Student: Which surface does this nanobody cover on its target, a DUF2024 family protein from Pseudomonadaceae?

The target is: MEVKIFDTHVRTRDGRYLHFDVLVTEELGARAGEFARRWLAGRGIDEADISQGHCSYCHSEIATAEVAEAIRLHGHYILPLEGC

The starting binder is: EVQLVESGGGVVQPGGSLRLSCAASGFTDSDRVMYWYRQAAGIERELIASIYDYDYTRYVDSVKGRFTISRDNSENTMYLQMNSLRAEDTGLYYCARAKSPYAATWGGELDDLLYWGQGTLVTVSS

The predicted pose of the binder on its target:
Amino acid sequence: MEVKIFDTHVRTRDGRYLHFDVLVTEELGARAGEFARRWLAGRGIDEADISQGHCSYCHSEIATAEVAEAIRLHGHYILPLEGC
Amino acid sequence: EVQLVESGGGVVQPGGSLRLSCAASGFTDSDRVMYWYRQAAGIERELIASIYDYDYTRYVDSVKGRFTISRDNSENTMYLQMNSLRAEDTGLYYCARAKSPYAATWGGELDDLLYWGQGTLVTVSS
């Protein structure tokens, strides 16, 4: 399974910095920002809490078994990298 | 030099329709995320519609079913068809274009992330 990786950087108004990837299949690539927002909301970080952020396509790669299972169940996978 | 120019705003009665256009010029790419924002007096600009690659569209709940965003990449023009207009739709309407292929943007200093037009005024009054 090939996945698109979206590099995501978020700075909150209270000074936190979060860096994470959104992994989706090509079919869901246009919704990567939506998945990022959904994940942030589940962590109690709404759009009003964010002072600046962006999500950009970086590259594609072959999914690991863990990533592929998450995508089958939920349509995406979040890889926390920093501040998460 | 890049430019976004909105047109099509005006005065309309409740229940009426307007079609806004956003002409883009000076851009060397073809598939950046584009947005419509609106700003009523005394509040922040709010995103109301966006159009991604392959014409994937998103709307806020207050305009779903009434507004349609579309894009003609061959003409570098984006549109907003507004139907069933309400007094609460009154405001200054801006188009915006991602400065790079962002999947999403968040708050803060949007001028760092987005190109903006000058806005076109929509007034819905009886």

Tutor: It covers a helix and the neighbouring strands. Binder Y56 in CDR2 meets target R31 on the helix, while CDR3 pairs with the backbone of target S51, G53 and C55 and sets its W106 between helix and strands. All structures and binding outcomes here are computed, not measured. Numbering runs sequentially along each chain, without an antibody scheme.

Student: Taking the start as the incumbent, the best design so far, evaluate the effect of Y54->D on affinity.

Tutor: Predicted affinity decreases. Binder Y54 in CDR2 has no lasting contact with the target, and the variant cannot be placed reliably, so the contacts don't explain the loss.

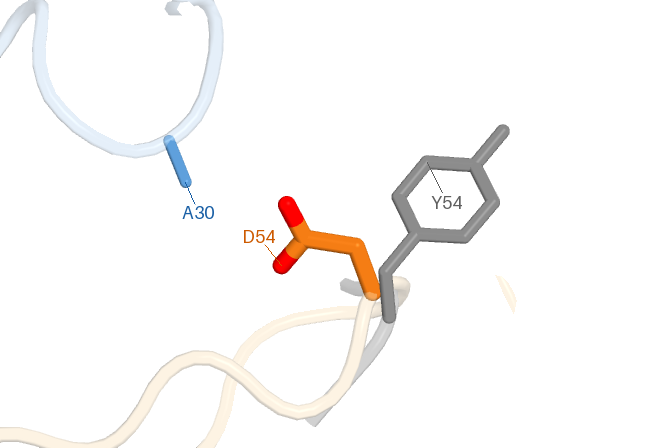
Y54->D is shown near target A30, with the old side chain gray, the new one orange and target residues blue. Throughout, dashed lines are the polar contacts of just the one model drawn; the text goes by what most predictions agree on, which may be fewer bonds.

Student: I'm curious whether T105->F + G107->F holds the target more firmly than the incumbent does.

Tutor: No, less firmly, by prediction. In CDR3, T105 makes a backbone hydrogen bond to target R37, and G107 grazes target I50, S51 and Q52. Two large rings may crowd this stretch, though the variant's position is uncertain.

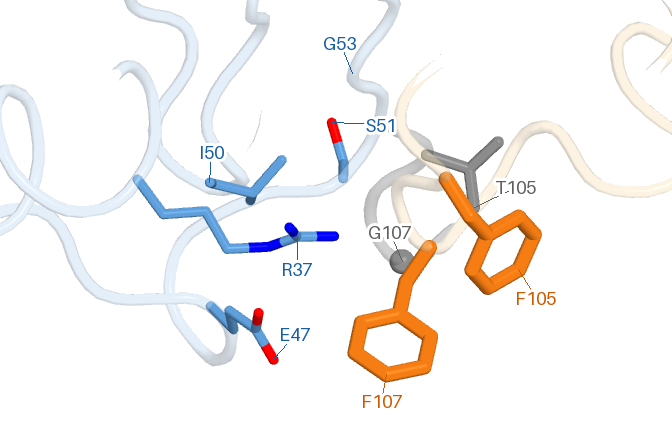
T105->F + G107->F is shown with target R37, E47, I50, S51 and G53.

Student: Is the Y102->D + D112->S variant worse at binding than the incumbent?

Tutor: Yes, it is predicted to be worse. Of these CDR3 residues, Y102 rests against target H54 and S56, while D112 makes no consistent contact. Losing the ring's packing could matter, but no dependable complex emerges to show it.

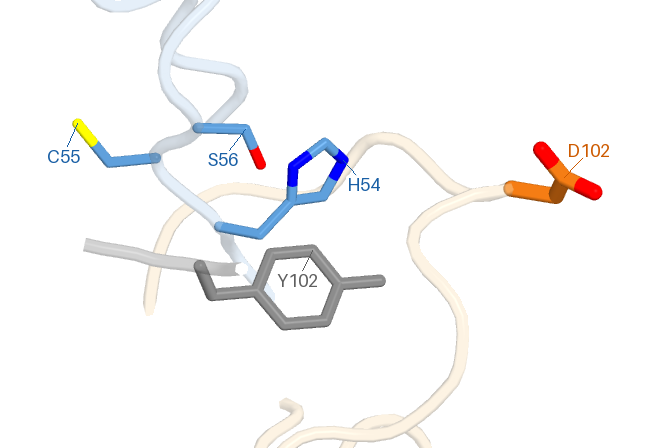
Y102->D is overlaid on the earlier pose beside target H54, C55 and S56.

Student: Can you tell me whether Y52->L + Y56->L + R58->Q damages the interface?

Tutor: Yes, binding is expected to suffer. In CDR2, Y56 packs against and hydrogen bonds to target R31, R58 brushes target E34, and Y52 has no stable partner. The new arrangement is unresolved, but losing the ring at 56 is one possible cost.

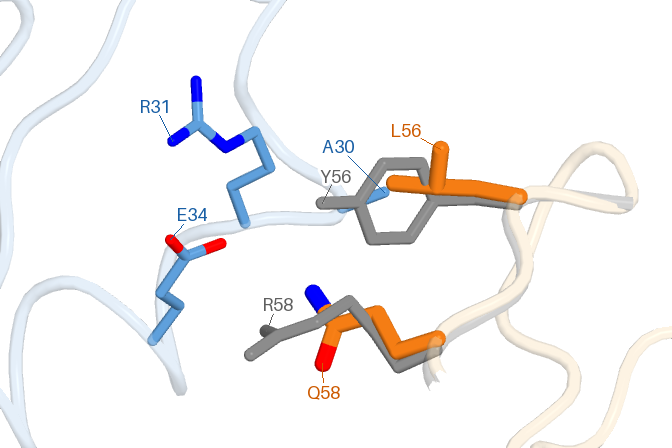
Y56->L + R58->Q is overlaid on the earlier pose near target A30, R31 and E34.

Student: Evaluate the effect of Y54->D + Y102->G + E109->P.

Tutor: Predicted affinity increases, and this becomes the incumbent. The binder shifts: where its Y102 lay against target H54 and S56, G102 now forms a backbone hydrogen bond with target G33. Removing the ring plausibly lets the loop approach the helix. Binder Y56 gains packing with target R37, and binder R58 a salt bridge with target D46, although binder A103 loses its hold on target F6 and C55.

Binder P109 only skims target Q52, as the glutamate did, and binder D53 and D54 now sit near the like charge of target E34. Y54->D is unfavorable alone, which points toward the other mutations, but neither is isolated.

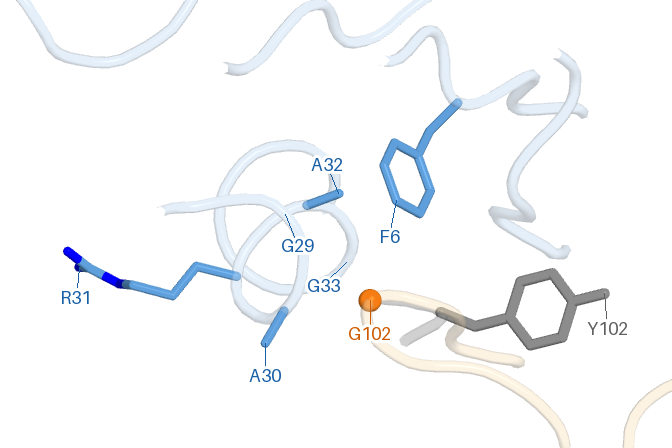
Y102->G is shown with the old binder laid onto the new pose, near target F6 and G29 through G33.

Student: Does D53->Y + D54->S + G102->A leave the target bound more firmly than this incumbent does?

Tutor: No, far less firmly in the prediction, with no trustworthy placement. Removing two binder acids near target E34 might seem helpful. However, even a methyl group at binder 102 could obstruct the approach to target G33, and the CDR2 mutations may have their own costs.

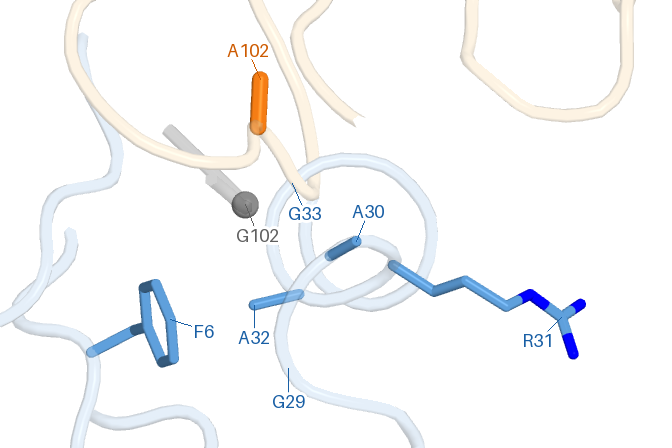
G102->A is overlaid on the earlier pose near target F6 and G29 through G33.

Student: Is the L110->G variant a worse binder?

Tutor: No, the predictions are comparable, and the incumbent stays. L110 in CDR3 lies against target Q52 and H54, whereas glycine hardly reaches Q52. That packing apparently adds little overall.

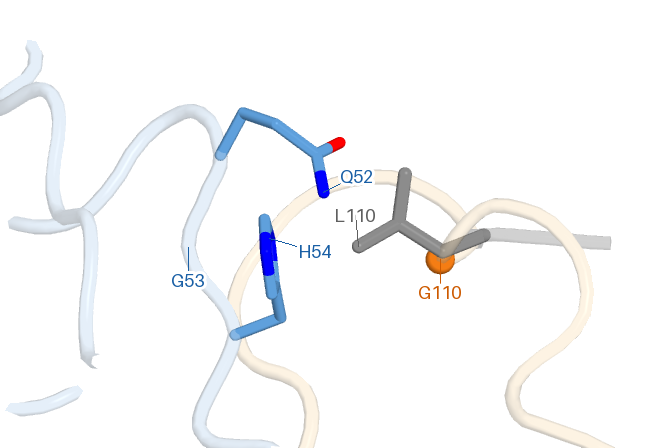
L110->G is shown beside target Q52, G53 and H54.

Student: Would G102->Y + G107->Q + G108->Y damage the interface?

Tutor: Yes, modelled binding suffers greatly, and the new contacts are uncertain. Binder G102 and G108 hydrogen bond to the backbone of target G33 and S51, respectively, with binder G107 close by the strand. Glycine permits close approaches and unusual turns, which these larger residues may prevent.

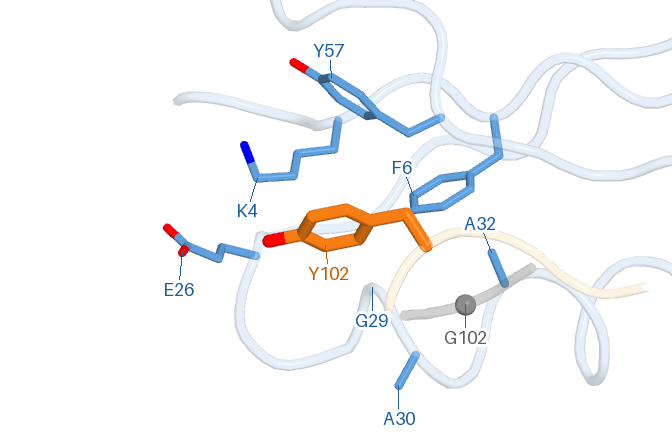
G102->Y is shown among target F6, E26, G29, A30, A32 and Y57.

Student: Evaluate what D53->F + W106->M + G108->T does to affinity.

Tutor: Computed affinity falls sharply. Binder W106 fills a pocket that includes target T8, V10, A36, L40 and I50, and methionine probably fills it poorly. But binder D53, near target E34, and binder G108, bonded to target S51, change too, and there is no reliable structure to apportion blame.

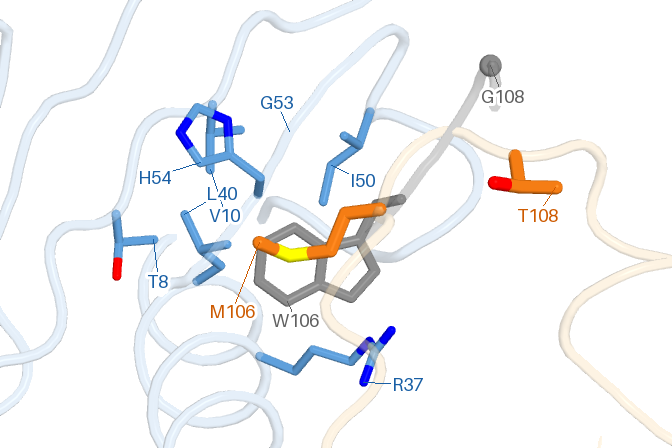
W106->M + G108->T is shown with target T8, V10, R37, L40, I50, G53 and H54.

Student: I'd like to know whether R58->D + A103->G grips the target more firmly.

Tutor: Yes, far more firmly by prediction, making it the incumbent. Binder R58 pairs with target D46 and touches E47, but sits beside the positive target R37. Aspartate instead forms a salt bridge with R37, at the price of lying near the negative E47.

Binder G103 only grazes target F6 and C55, much as alanine grazed C55. Elsewhere, binder L47, Y52 and Y56 gain packing with target E47, G33 and R38, respectively. Turning repulsion from R37 into attraction is a plausible explanation, though the glycine may also help the loop settle.

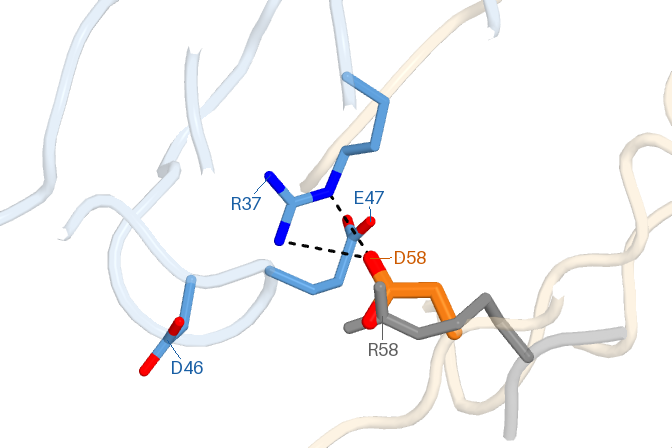
R58->D is shown with target R37, D46 and E47.

Student: Is the A104->F + P109->H + L110->D variant worse than that incumbent?

Tutor: Yes, predicted binding is much worse, with no settled pose. A104 in CDR3 fits against target G33 while bonding to the backbone of target C55, so a phenyl ring may not fit. Binder P109 and L110, both by target Q52, could share responsibility.

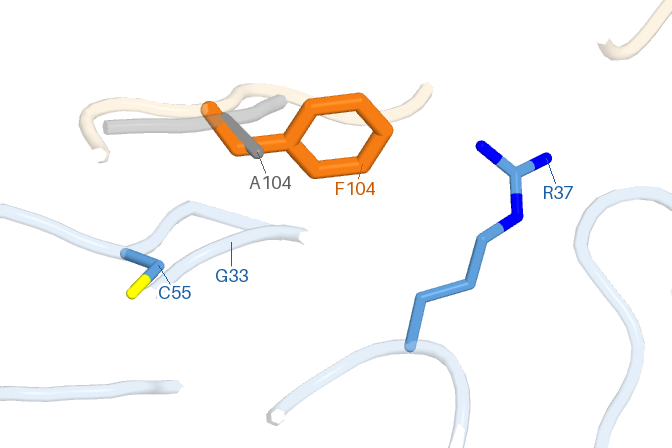
A104->F is shown with target G33, R37 and C55.

Student: Could you tell me whether W106->R harms the interface?

Tutor: Yes, binding is expected to suffer severely. The binder's tryptophan packs across helix and strands and shares a backbone hydrogen bond with target G53. The arginine variant finds no convincing fit, probably because a flexible, charged chain suits this largely nonpolar pocket poorly.

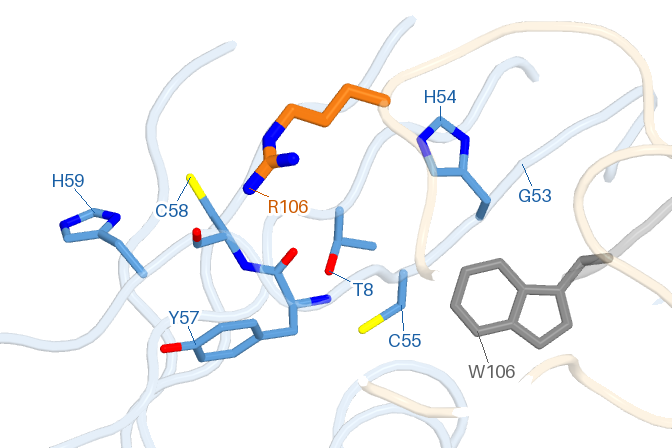
W106->R is overlaid on the earlier pose with target T8, G53, H54, C55 and Y57.

Student: Evaluate the effect of Y56->D on affinity.

Tutor: Predicted affinity decreases greatly. The binder's ring lies across target E34, R37 and R38, and aspartate trades that for a salt bridge with R37. Those charged side chains have long carbon stems, and covering them seems worth more than another ion pair.

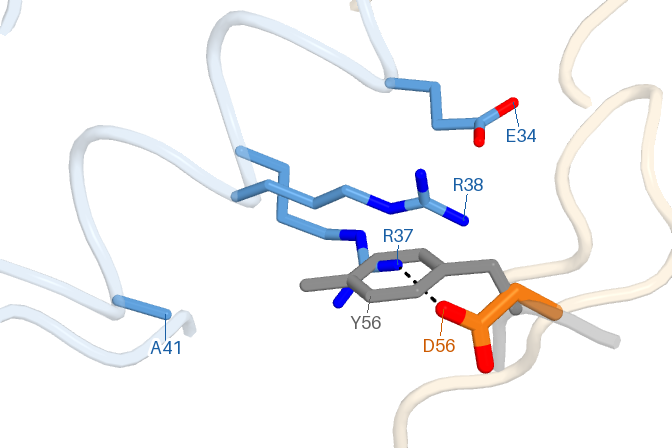
Y56->D is shown against target E34, R37, R38 and A41.

Student: I'm curious whether T105->N + W106->L binds more firmly.

Tutor: No, much less firmly in the prediction, and its placement is unclear. Binder T105 only brushes target G53 and H54, so the likelier cause is at 106. Leucine is hydrophobic, but presumably too small to replace tryptophan in the pocket.

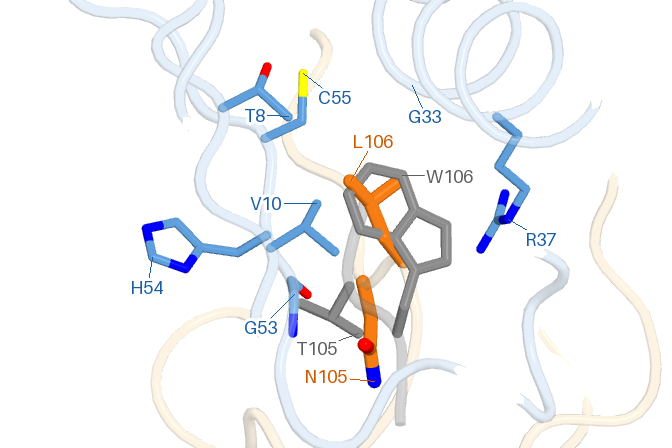
T105->N + W106->L is shown with target T8, V10, G33, R37 and G53 through C55.

Student: Is the Y56->F variant worse at binding?

Tutor: No, it is predicted to be better and becomes the incumbent. Phenylalanine keeps the packing with target E34, R37 and R38, and binder framework residue V60 now meets target E47. Only the hydroxyl is removed. Perhaps it was costly to take out of water, but the unchanged partners at 56 don't establish why.

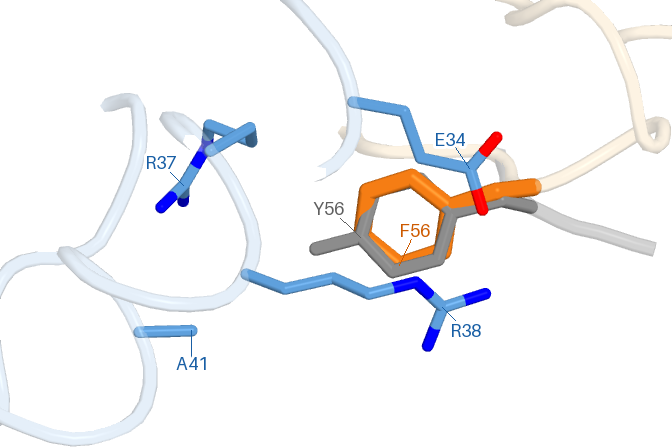
Y56->F is shown against target E34, R37, R38 and A41.

Student: Does D54->E + W106->N + G108->H damage the interface?

Tutor: Yes, modelled binding suffers badly, leaving no credible pose. Small, polar asparagine in the tryptophan's pocket is the chief suspect. The other mutations might also disturb the salt bridge that binder D54 now has with target R31, or binder G108's backbone bond to target S51.

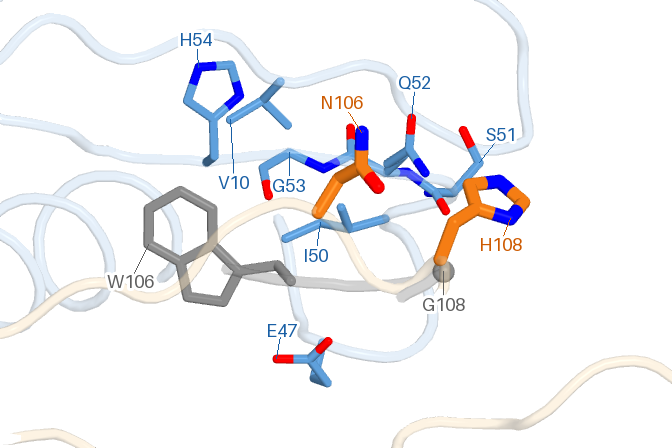
W106->N + G108->H is overlaid on the earlier pose near target V10, E47 and I50 through H54.

Student: Evaluate the effect of F56->I + T105->S + G108->L.

Tutor: Computed affinity drops steeply. Binder I56 reaches target E34 but loses R37 and R38. Binder S105 skims the strand as threonine did, while L108 keeps the bond to target S51 and adds packing and a hydrogen bond with target Q52. Binder D58 gains packing with target R37, but binder V60 and G107 lose their contacts with target E47. The missing ring may outweigh the gains, though it isn't isolated.

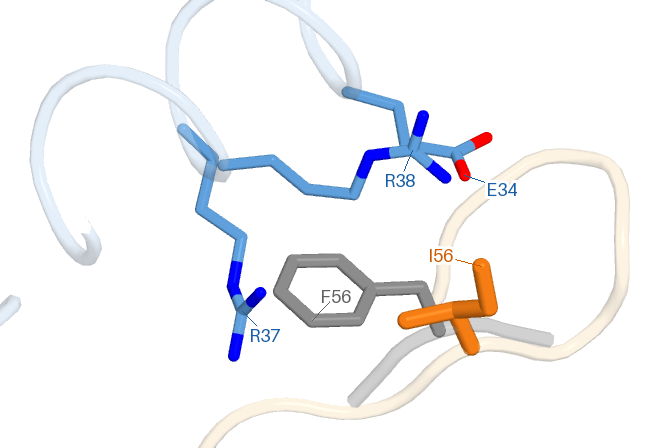
F56->I is shown with target E34, R37 and R38.

Student: Does F56->Y + G102->Y leave the target bound more firmly?

Tutor: No, far less firmly by prediction, without a dependable pose. Tyrosine at binder 56 is less favorable than phenylalanine, yet it covers the same helix residues in the previous incumbent. That suggests the greater trouble is bulk at binder 102, where glycine bonds to target G33.

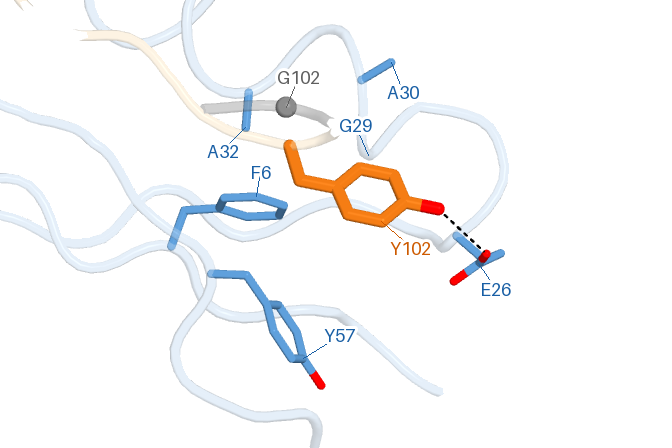
G102->Y is shown near target F6, E26, G29, A30, A32 and Y57.

Student: Which design is best overall?

Tutor: The incumbent carrying Y54->D + Y56->F + R58->D + Y102->G + A103->G + E109->P. It is predicted to bind far better than the start, with a confidently modelled interface.

Its sequence is: EVQLVESGGGVVQPGGSLRLSCAASGFTDSDRVMYWYRQAAGIERELIASIYDDDFTDYVDSVKGRFTISRDNSENTMYLQMNSLRAEDTGLYYCARAKSPGGATWGGPLDDLLYWGQGTLVTVSS

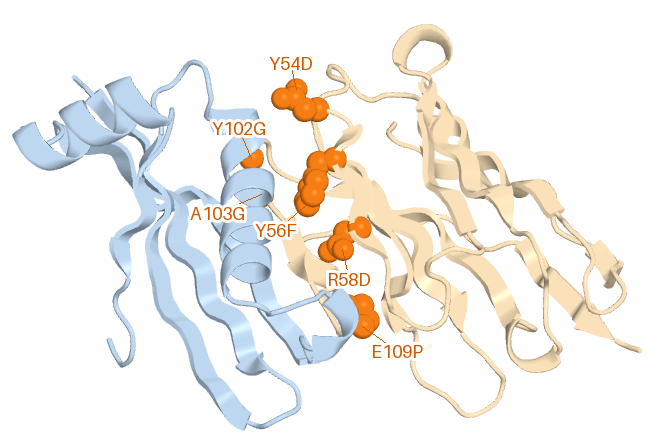
The whole final complex shows the target pale blue, the binder pale orange and side chains that differ from the start as orange spheres.

Student: What does this target want from a binder?

Tutor: The predictions favor tryptophan at binder 106, filling the pocket between helix and strands, and an aromatic ring at 56, preferably phenylalanine, across target E34, R37 and R38. Single mutations support both. With less certainty, since the evidence comes from combinations, they favor aspartate at binder 58 facing target R37, and a compact CDR3, with glycine at 102, 103, 107 and 108 and alanine at 104. That loop's backbone bonds to target G33, S51, G53 and C55.

They disfavor a smaller or charged residue at 106, giving up the ring at 56 even for a salt bridge, and adding bulk where CDR3 runs close to the target's backbone.